# Side-chain replacements in a nanobody against ribosomal protein S19e

The target is 30S ribosomal protein S19e.

Target sequence: MFKIMDNKVYGIPKATILKKLKRRGKWGGAHTSLNKLTSGIPKHLRGKAKDITKDLIREGLLLSKPTSYGLEVSLNPKRRKEIDEIIHEYLSKE

Starting nanobody, numbered sequentially rather than by an antibody scheme: DVQLQESGGGLVQAGGSLRLSCAASGSSDGLRRAGWWRQAPGKEREFVARIINGRNTYLADSVKGRFTISIDSAENTLALQMNRLKPEDTAVYYCFAEDSGSYWGQGTQVTVSS

In silico complex, binder last:
Amino acid sequence: MFKIMDNKVYGIPKATILKKLKRRGKWGGAHTSLNKLTSGIPKHLRGKAKDITKDLIREGLLLSKPTSYGLEVSLNPKRRKEIDEIIHEYLSKE
Amino acid sequence: DVQLQESGGGLVQAGGSLRLSCAASGSSDGLRRAGWWRQAPGKEREFVARIINGRNTYLADSVKGRFTISIDSAENTLALQMNRLKPEDTAVYYCFAEDSGSYWGQGTQVTVSS
């Protein structure tokens, strides 16, 4: 069953995660852990970080690499234009 | 509040075409960052397409070349044109806005028979 989602909450955290990965140069093979991503996310949004990351992987915006210590992610370089557009459009209204 | 109402679903034979619409009412600009997800029974929801700023479109790999997303700004509606439909496209289709609020209708059922 499809759950109701607050797009305002999800839109801003999606763009924040993408921007953080972009600022750290995490493209393609340059992975980072989910734990490092949450350190800069507003506290009230951290509890949703795993779900948001899974949505970004489903959308093809993130690549994932499972490890024995958890999931690592990177930006999909084939989607650079879409990623840049999301960052610009969602965060320019803050 | 922005309210979204999906329409245009139905039963269609494989290889056929269908056009879904999503009408937005309430706040102006509810469709500037909008898209479609779908969910088949027993499966997780799947991203289908997104349009940003009324013109930059992004589609899932599974539908590229077959589906087109667009906005009719005069009608304030989001459209999904679906061509060369396959049974695997069978799902309830939901439109979304990623702006100031969240909402959905019941979705619209698309059933593709072989």

Every structure and binding outcome described here comes from computational prediction, not from measurement.

## S100T

The first candidate makes the replacement S100T in the binder's CDR3, and predicted affinity is essentially unchanged. Threonine keeps the hydroxyl of serine and adds a methyl group. Neither version can be placed reliably on the target, so there are no contacts to compare. The starting design is retained.

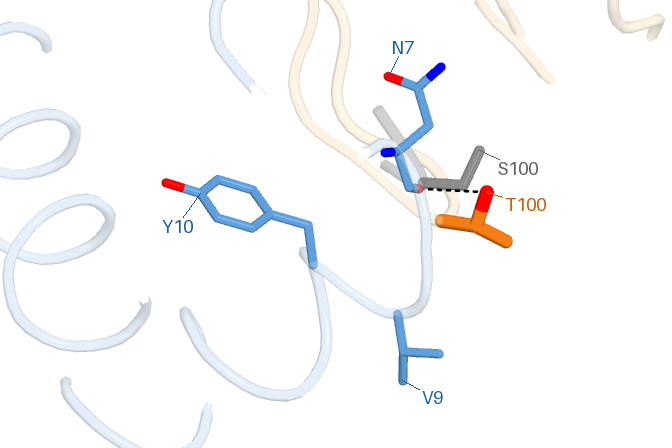
S100T near target N7, V9 and Y10, with the old binder laid onto the new pose, the old side chain gray, the new one orange and target residues blue. Dashes in these pictures mark polar contacts in a single prediction; the description keeps to bonds found in a majority of the models.

## N53F, D99E and S102N

Combining N53F in CDR2 with D99E and S102N in CDR3 is expected to hurt binding. All three side chains grow, but with the binding geometry uncertain before and after, contacts cannot explain the decline. The starting design remains the best so far.

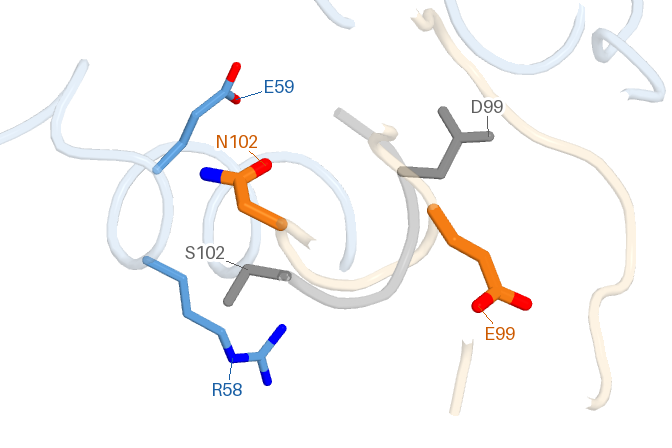
S102N and D99E near target R58 and E59, with the old binder laid onto the new pose.

## G101A and S102T

With G101A and S102T in CDR3, predicted affinity increases. A credible complex now emerges, in which binder A101 rests against target Y10 and binder T102 grazes target N7. Each replacement adds a methyl group and restricts the backbone, which may steady the loop, although their contributions cannot be separated. Both are carried forward.

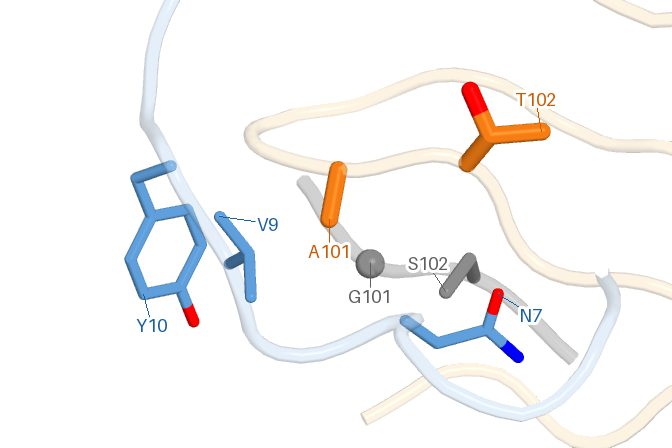
G101A and S102T near target N7, V9 and Y10, with the old binder laid onto the new pose.

## I52K, N56R and S100V

The next candidate adds I52K, N56R and S100V, and predicted affinity decreases sharply. In the best design so far, binder I52 lies against target E85, I86 and E89, binder N56 hydrogen-bonds to target E85, and binder S100 brushes target Y10. The candidate has no dependable placement. Positive charges might seem suited to these glutamates, but the surface also includes the nonpolar I86, which may favor a hydrophobic partner.

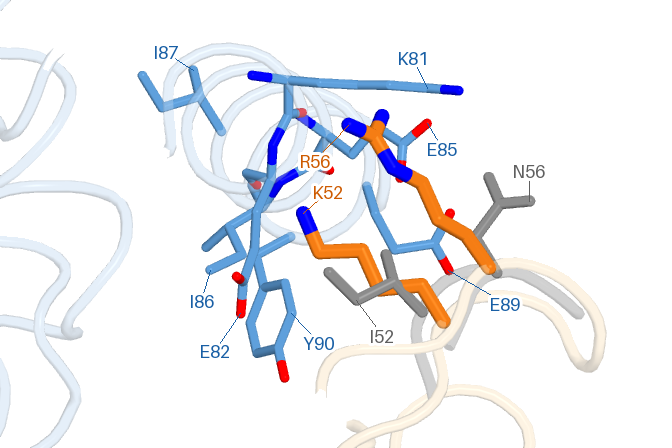
I52K and N56R near target E85, I86 and E89, with the candidate laid onto the earlier pose.

## R33F, R50H and E98Q

Together, R33F, R50H and E98Q are expected to hurt binding greatly. Each original residue makes ionic contacts: binder R33 with target E89, binder R50 with target E59 and E82, and binder E98 with target K14. The replacements are largely neutral, and the complex is no longer well defined. Lost charge pairing is a likely cause, though no single position can be blamed.

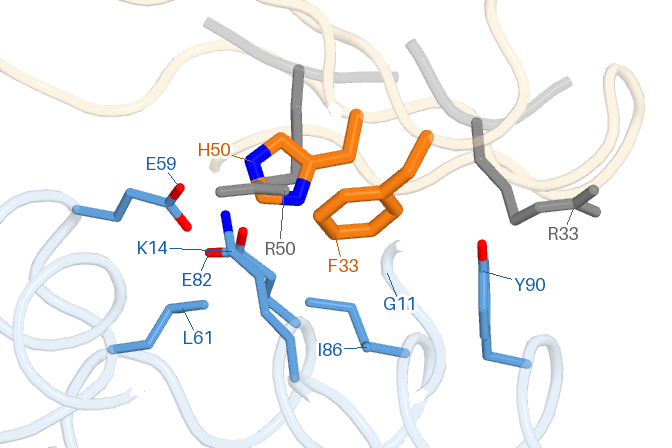
R50H and R33F amid target K14, E59, E82, I86 and Y90.

## D99F

The single CDR3 replacement D99F brings a large increase in predicted affinity. Binder D99 has no persistent target contact, and F99 only skims target V9, so direct contact explains little.

The nanobody shifts, however. Binder E98 gains contact with target V9 and a hydrogen bond to the backbone of target G11, while binder A101 settles against target K8. Binder R32 loses its packing against target E89, and binder W37 and R45 leave target F2. The benefit may therefore come from reseating CDR3. F99 joins A101 and T102 in the best design so far.

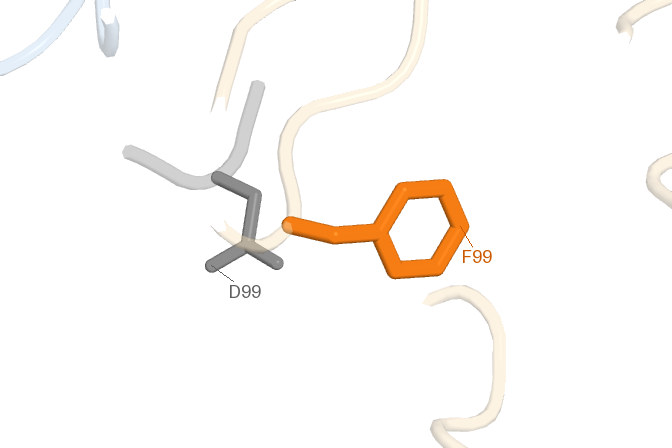
D99F, with the old binder laid onto the new pose and no target residue close enough to draw.

## G54R, Y58F and S100T

Predicted affinity falls steeply when G54R, Y58F and S100T are introduced together. Beforehand, binder G54 has no lasting target contact, binder S100 lightly meets target K8 and V9, and binder Y58 lies against target E82 and E85, hydrogen-bonding to the latter. Afterward, the nanobody cannot be positioned with confidence. This candidate alone does not show which replacement is responsible.

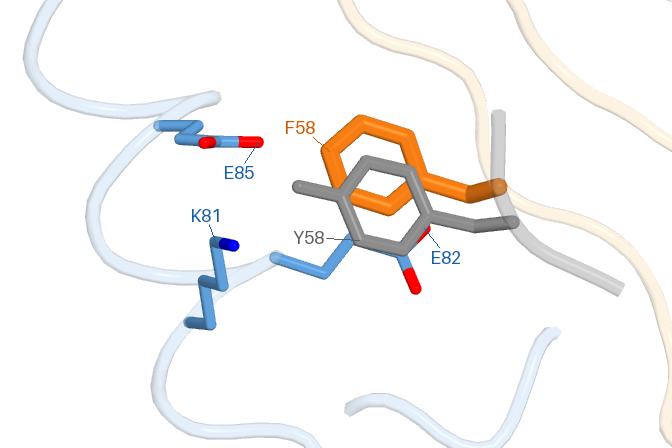
Y58F beside target K81, E82 and E85.

## R33I and N56D

The pair R33I and N56D is expected to hurt substantially. Binder R33 forms a salt bridge with target E89, hydrogen-bonds to its backbone and contacts target Y90, whereas I33 offers only packing against target I86 and E89. Binder D56 still touches target E85, but places a negative charge where N56 made a hydrogen bond. The nanobody also shifts, bringing its R50 near the like-charged target R79. Both replacements plausibly worsen the match to this acidic helix.

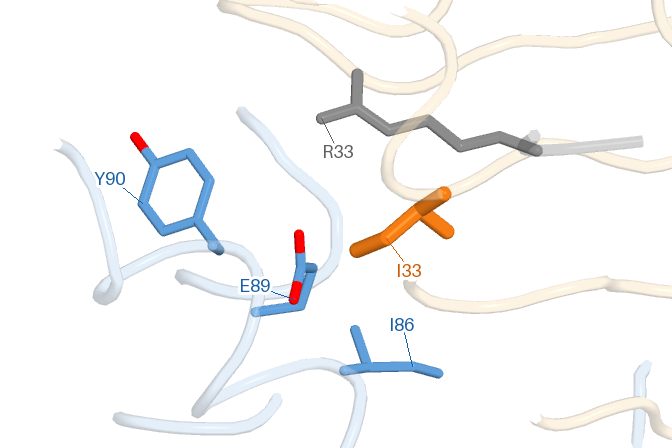
R33I beside target I86, E89 and Y90.

## Y58F

On its own, Y58F greatly decreases predicted affinity. Phenylalanine retains the ring that lies against target E82 and E85 but lacks the hydroxyl that bonds to E85, and no reliable complex is obtained. That hydrogen bond appears to matter in the present sequence context, so the best design so far keeps Y58.

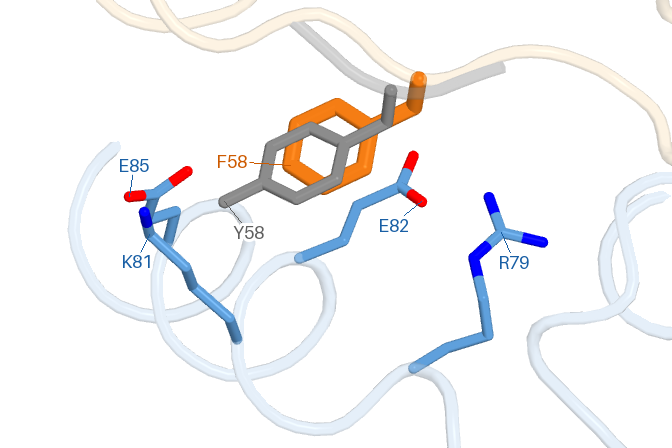
Y58F with target R79, K81, E82 and E85.

## S100T with F99, A101 and T102 in place

Made alone in the best design so far, S100T is expected to hurt considerably. Binder S100 brushes target K8 and V9, while T100 makes no consistent contact; elsewhere, binder R45 regains contact with target F2. These small changes do not readily explain so large a loss. The same replacement is neutral in the starting design, so its effect depends on the surrounding loop.

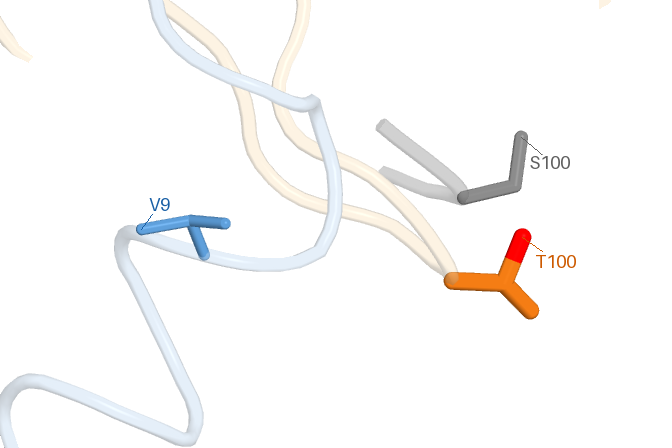
S100T next to target V9.

## N56F

A large decrease in predicted affinity follows the CDR2 replacement N56F. Binder N56 touches and hydrogen-bonds to target E85, and with F56 the docking becomes uncertain. A bulky nonpolar ring cannot donate that bond. Together with the earlier arginine and aspartate candidates, this suggests a preference for a compact, neutral hydrogen-bond donor.

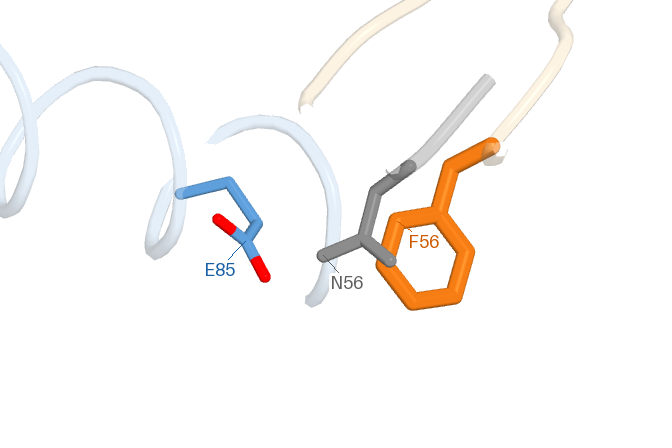
N56F next to target E85.

## I52L and N56Y

The candidate carrying I52L and N56Y also has much lower predicted affinity. No trustworthy arrangement replaces the contacts of binder I52 with target E85, I86 and E89, or of binder N56 with target E85. Tyrosine can donate a hydrogen bond, but from much farther out than asparagine. The N56F result makes position 56 the likelier cause, although I52L is not tested separately.

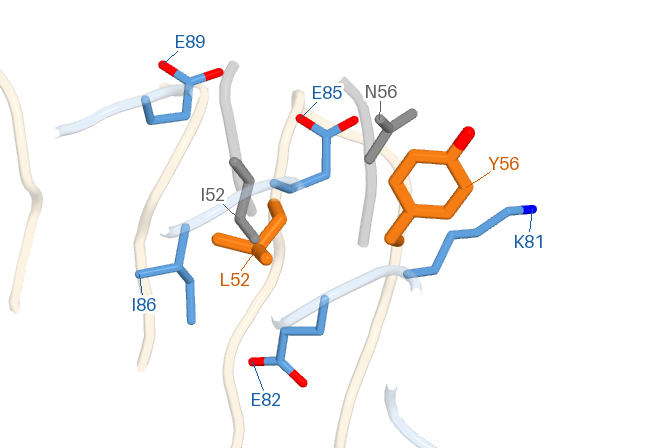
I52L and N56Y facing target K81, E82, E85, I86 and E89.

## R50A and N53E

Introducing R50A and N53E into CDR2 is expected to hurt severely. Binder R50 forms salt bridges with target E59 and E82, despite the nearby positive charge of target K14, and alanine cannot preserve them. Binder N53 grazes target E89, so a glutamate there could be repelled. Either effect may contribute, but the candidate's placement is too uncertain to tell.

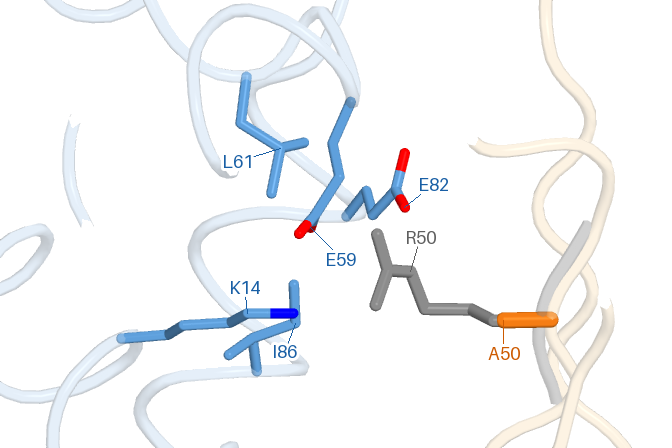
R50A near target K14, E59 and E82, with the candidate laid onto the earlier pose.

## R50I, I52A and L59T

With R50I, I52A and L59T, predicted affinity drops far below that of the best design so far, and no clear binding mode remains. Isoleucine at binder position 50 cannot pair with target E59 and E82, and alanine at 52 offers less surface to target E85, I86 and E89. Binder L59 has only a glancing contact with target R79 to lose. The first two changes seem more consequential, though none is isolated.

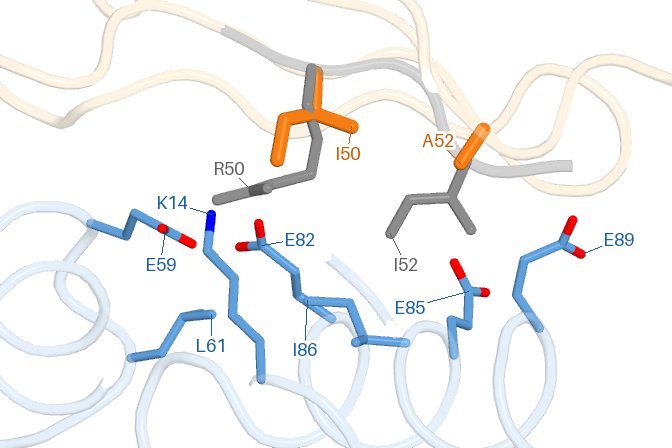
I52A and R50I near target E59, E82, E85 and I86, with the candidate laid onto the earlier pose.

## G54R

By itself, G54R is expected to hurt binding strongly. Binder G54 has no regular partner on the target, and the R54 candidate cannot be docked convincingly, so contacts give no explanation. Glycine may permit a CDR2 backbone shape that arginine adopts poorly.

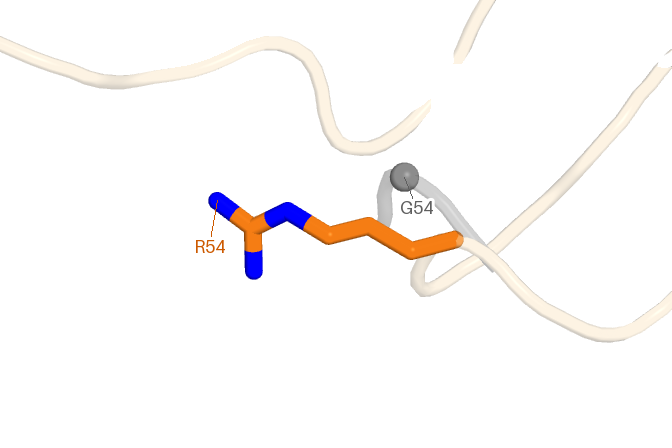
G54R, with no target residue near enough to be shown.

## G30S, I52L and Y58F

Predicted affinity increases with the combination of G30S, I52L and Y58F. Binder position 30, in CDR1, has no sustained target contact before or after. Binder L52 stays against target E85 and I86 but no longer reaches E89. Binder F58 gives up the hydrogen bond to target E85 and lies along target K81 as well as E82 and E85. Binder N56 loses its packing against target E85 but keeps its hydrogen bond.

Y58F alone is strongly unfavorable in the predictions, so its companions evidently change its effect. Leucine may let the ring fit differently along the helix, although a role for S30 cannot be excluded. All three replacements are carried forward.

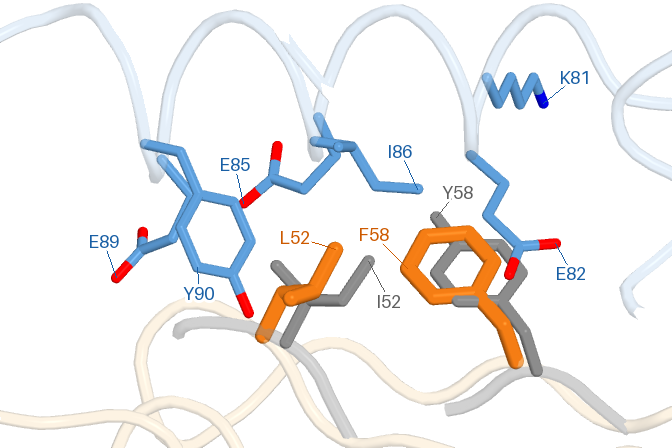
I52L and Y58F along target K81, E82, E85, I86 and E89.

## R50K

The charge-preserving replacement R50K decreases predicted affinity. Binder K50 retains the salt bridges to target E59 and E82, but also sits near the positive target residues K14 and R79. The nanobody shifts: its R33 gains a salt bridge to target E85 while losing packing against E89 and Y90, and its W37 loses contact with target E59. Charge alone seems insufficient, and arginine's longer reach and broader tip may span the glutamates better.

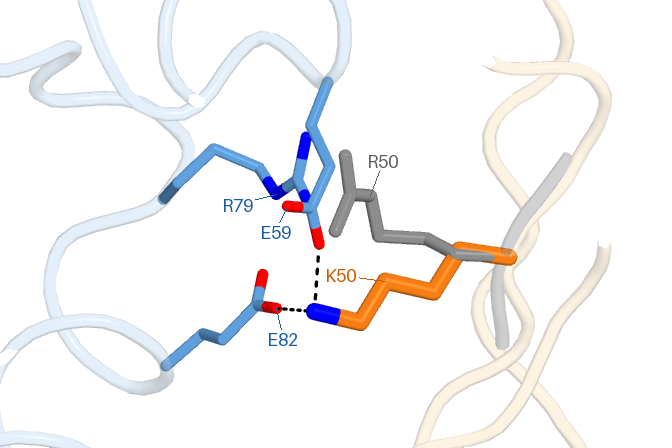
R50K near target E59, R79 and E82, with the old binder laid onto the new pose.

## R32I, R33F and L59S

A candidate with R32I, R33F and L59S shows a steep decrease in predicted affinity. Binder R32 and R33 each form a salt bridge with target E89, R33 also leans on target Y90, and binder L59 just reaches target R79. After the replacements, the complex is poorly defined. Loss of CDR1's positive charge is a reasonable explanation, consistent with the other candidates lacking R33, although all contain additional changes.

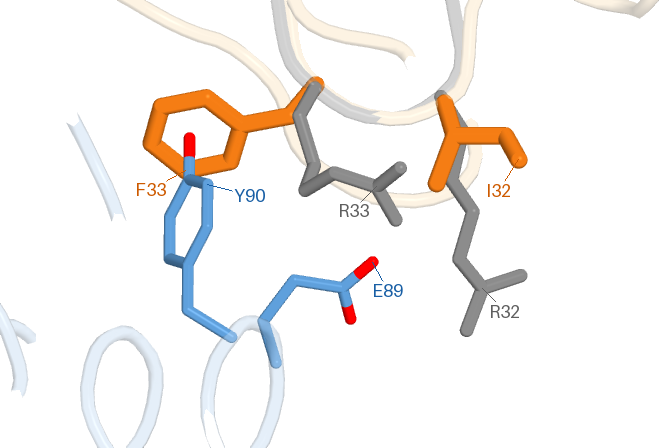
R33F and R32I near target E89 and Y90, with the candidate laid onto the earlier pose.

## F99Y, A101G and T102N

The CDR3 replacements F99Y, A101G and T102N are expected to hurt a great deal. Binder Y99 loses the slight contact with target V9, and G101 only brushes target K8 and V9, where alanine sat against K8. Binder N102 still touches target Y10 but lacks the hydrogen bonds of T102 to the target backbone at K8 and Y10. Binder E98 also loses its bonds to the backbone of target Y10 and G11, though binder R33 gains one to target Y90. The combination appears to loosen CDR3 and is not kept.

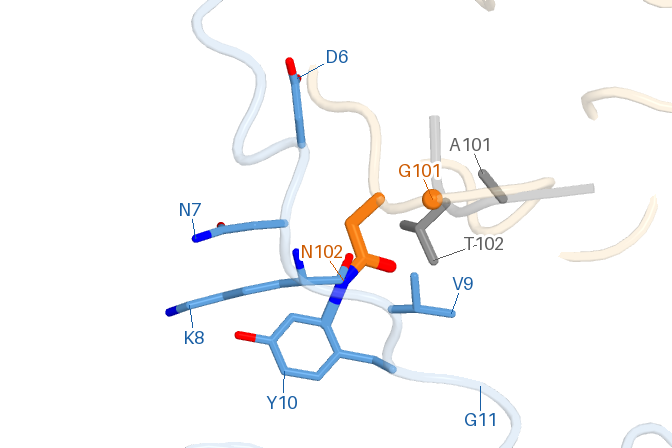
T102N and A101G beside the target segment from D6 to G11.

## The final design

The best design overall carries G30S, I52L, Y58F, D99F, G101A and S102T. Its predicted affinity is much higher than that of the starting nanobody, and its interface is modelled with confidence.

Final sequence: DVQLQESGGGLVQAGGSLRLSCAASGSSDSLRRAGWWRQAPGKEREFVARILNGRNTFLADSVKGRFTISIDSAENTLALQMNRLKPEDTAVYYCFAEFSATYWGQGTQVTVSS

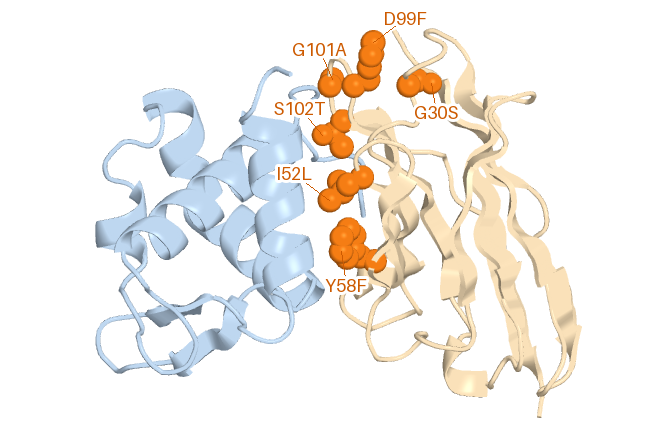
The whole final complex, with the target pale blue, the binder pale orange and side chains that differ from the start as orange spheres.

## What this target wants from a binder

The predictions favor arginines facing the target's acidic helices: binder R32 and R33 at target E89, and binder R50 between target E59 and E82. Along the target helix from K81 to I86, they favor an aliphatic side chain at binder position 52, a small neutral hydrogen-bond donor at 56 and an aromatic ring at 58. L52 and F58 are supported only as a set with S30.

In CDR3, the favored arrangement follows the target segment from K8 to G11. Binder E98 and T102 hydrogen-bond to its backbone, E98 also bonds to target Y90, and the small A101 fits against target K8. Phenylalanine at binder position 99, serine at 100 and, in CDR2, glycine at 54 are preferred despite little or no direct contact.

The framework completes the modelled interface, although no candidate varies it. Binder E44, R45 and D61 pair with target R58, D55 and R79, respectively, while the aromatic W37 and F47 cover the region around target E59.

The predictions argue against removing the interface arginines, substituting lysine at binder position 50, placing bulky or charged residues at 56, and disturbing the hydrogen bonds between CDR3 and the target backbone. Even conservative replacements such as S100T and Y58F need to be judged alongside their neighbors.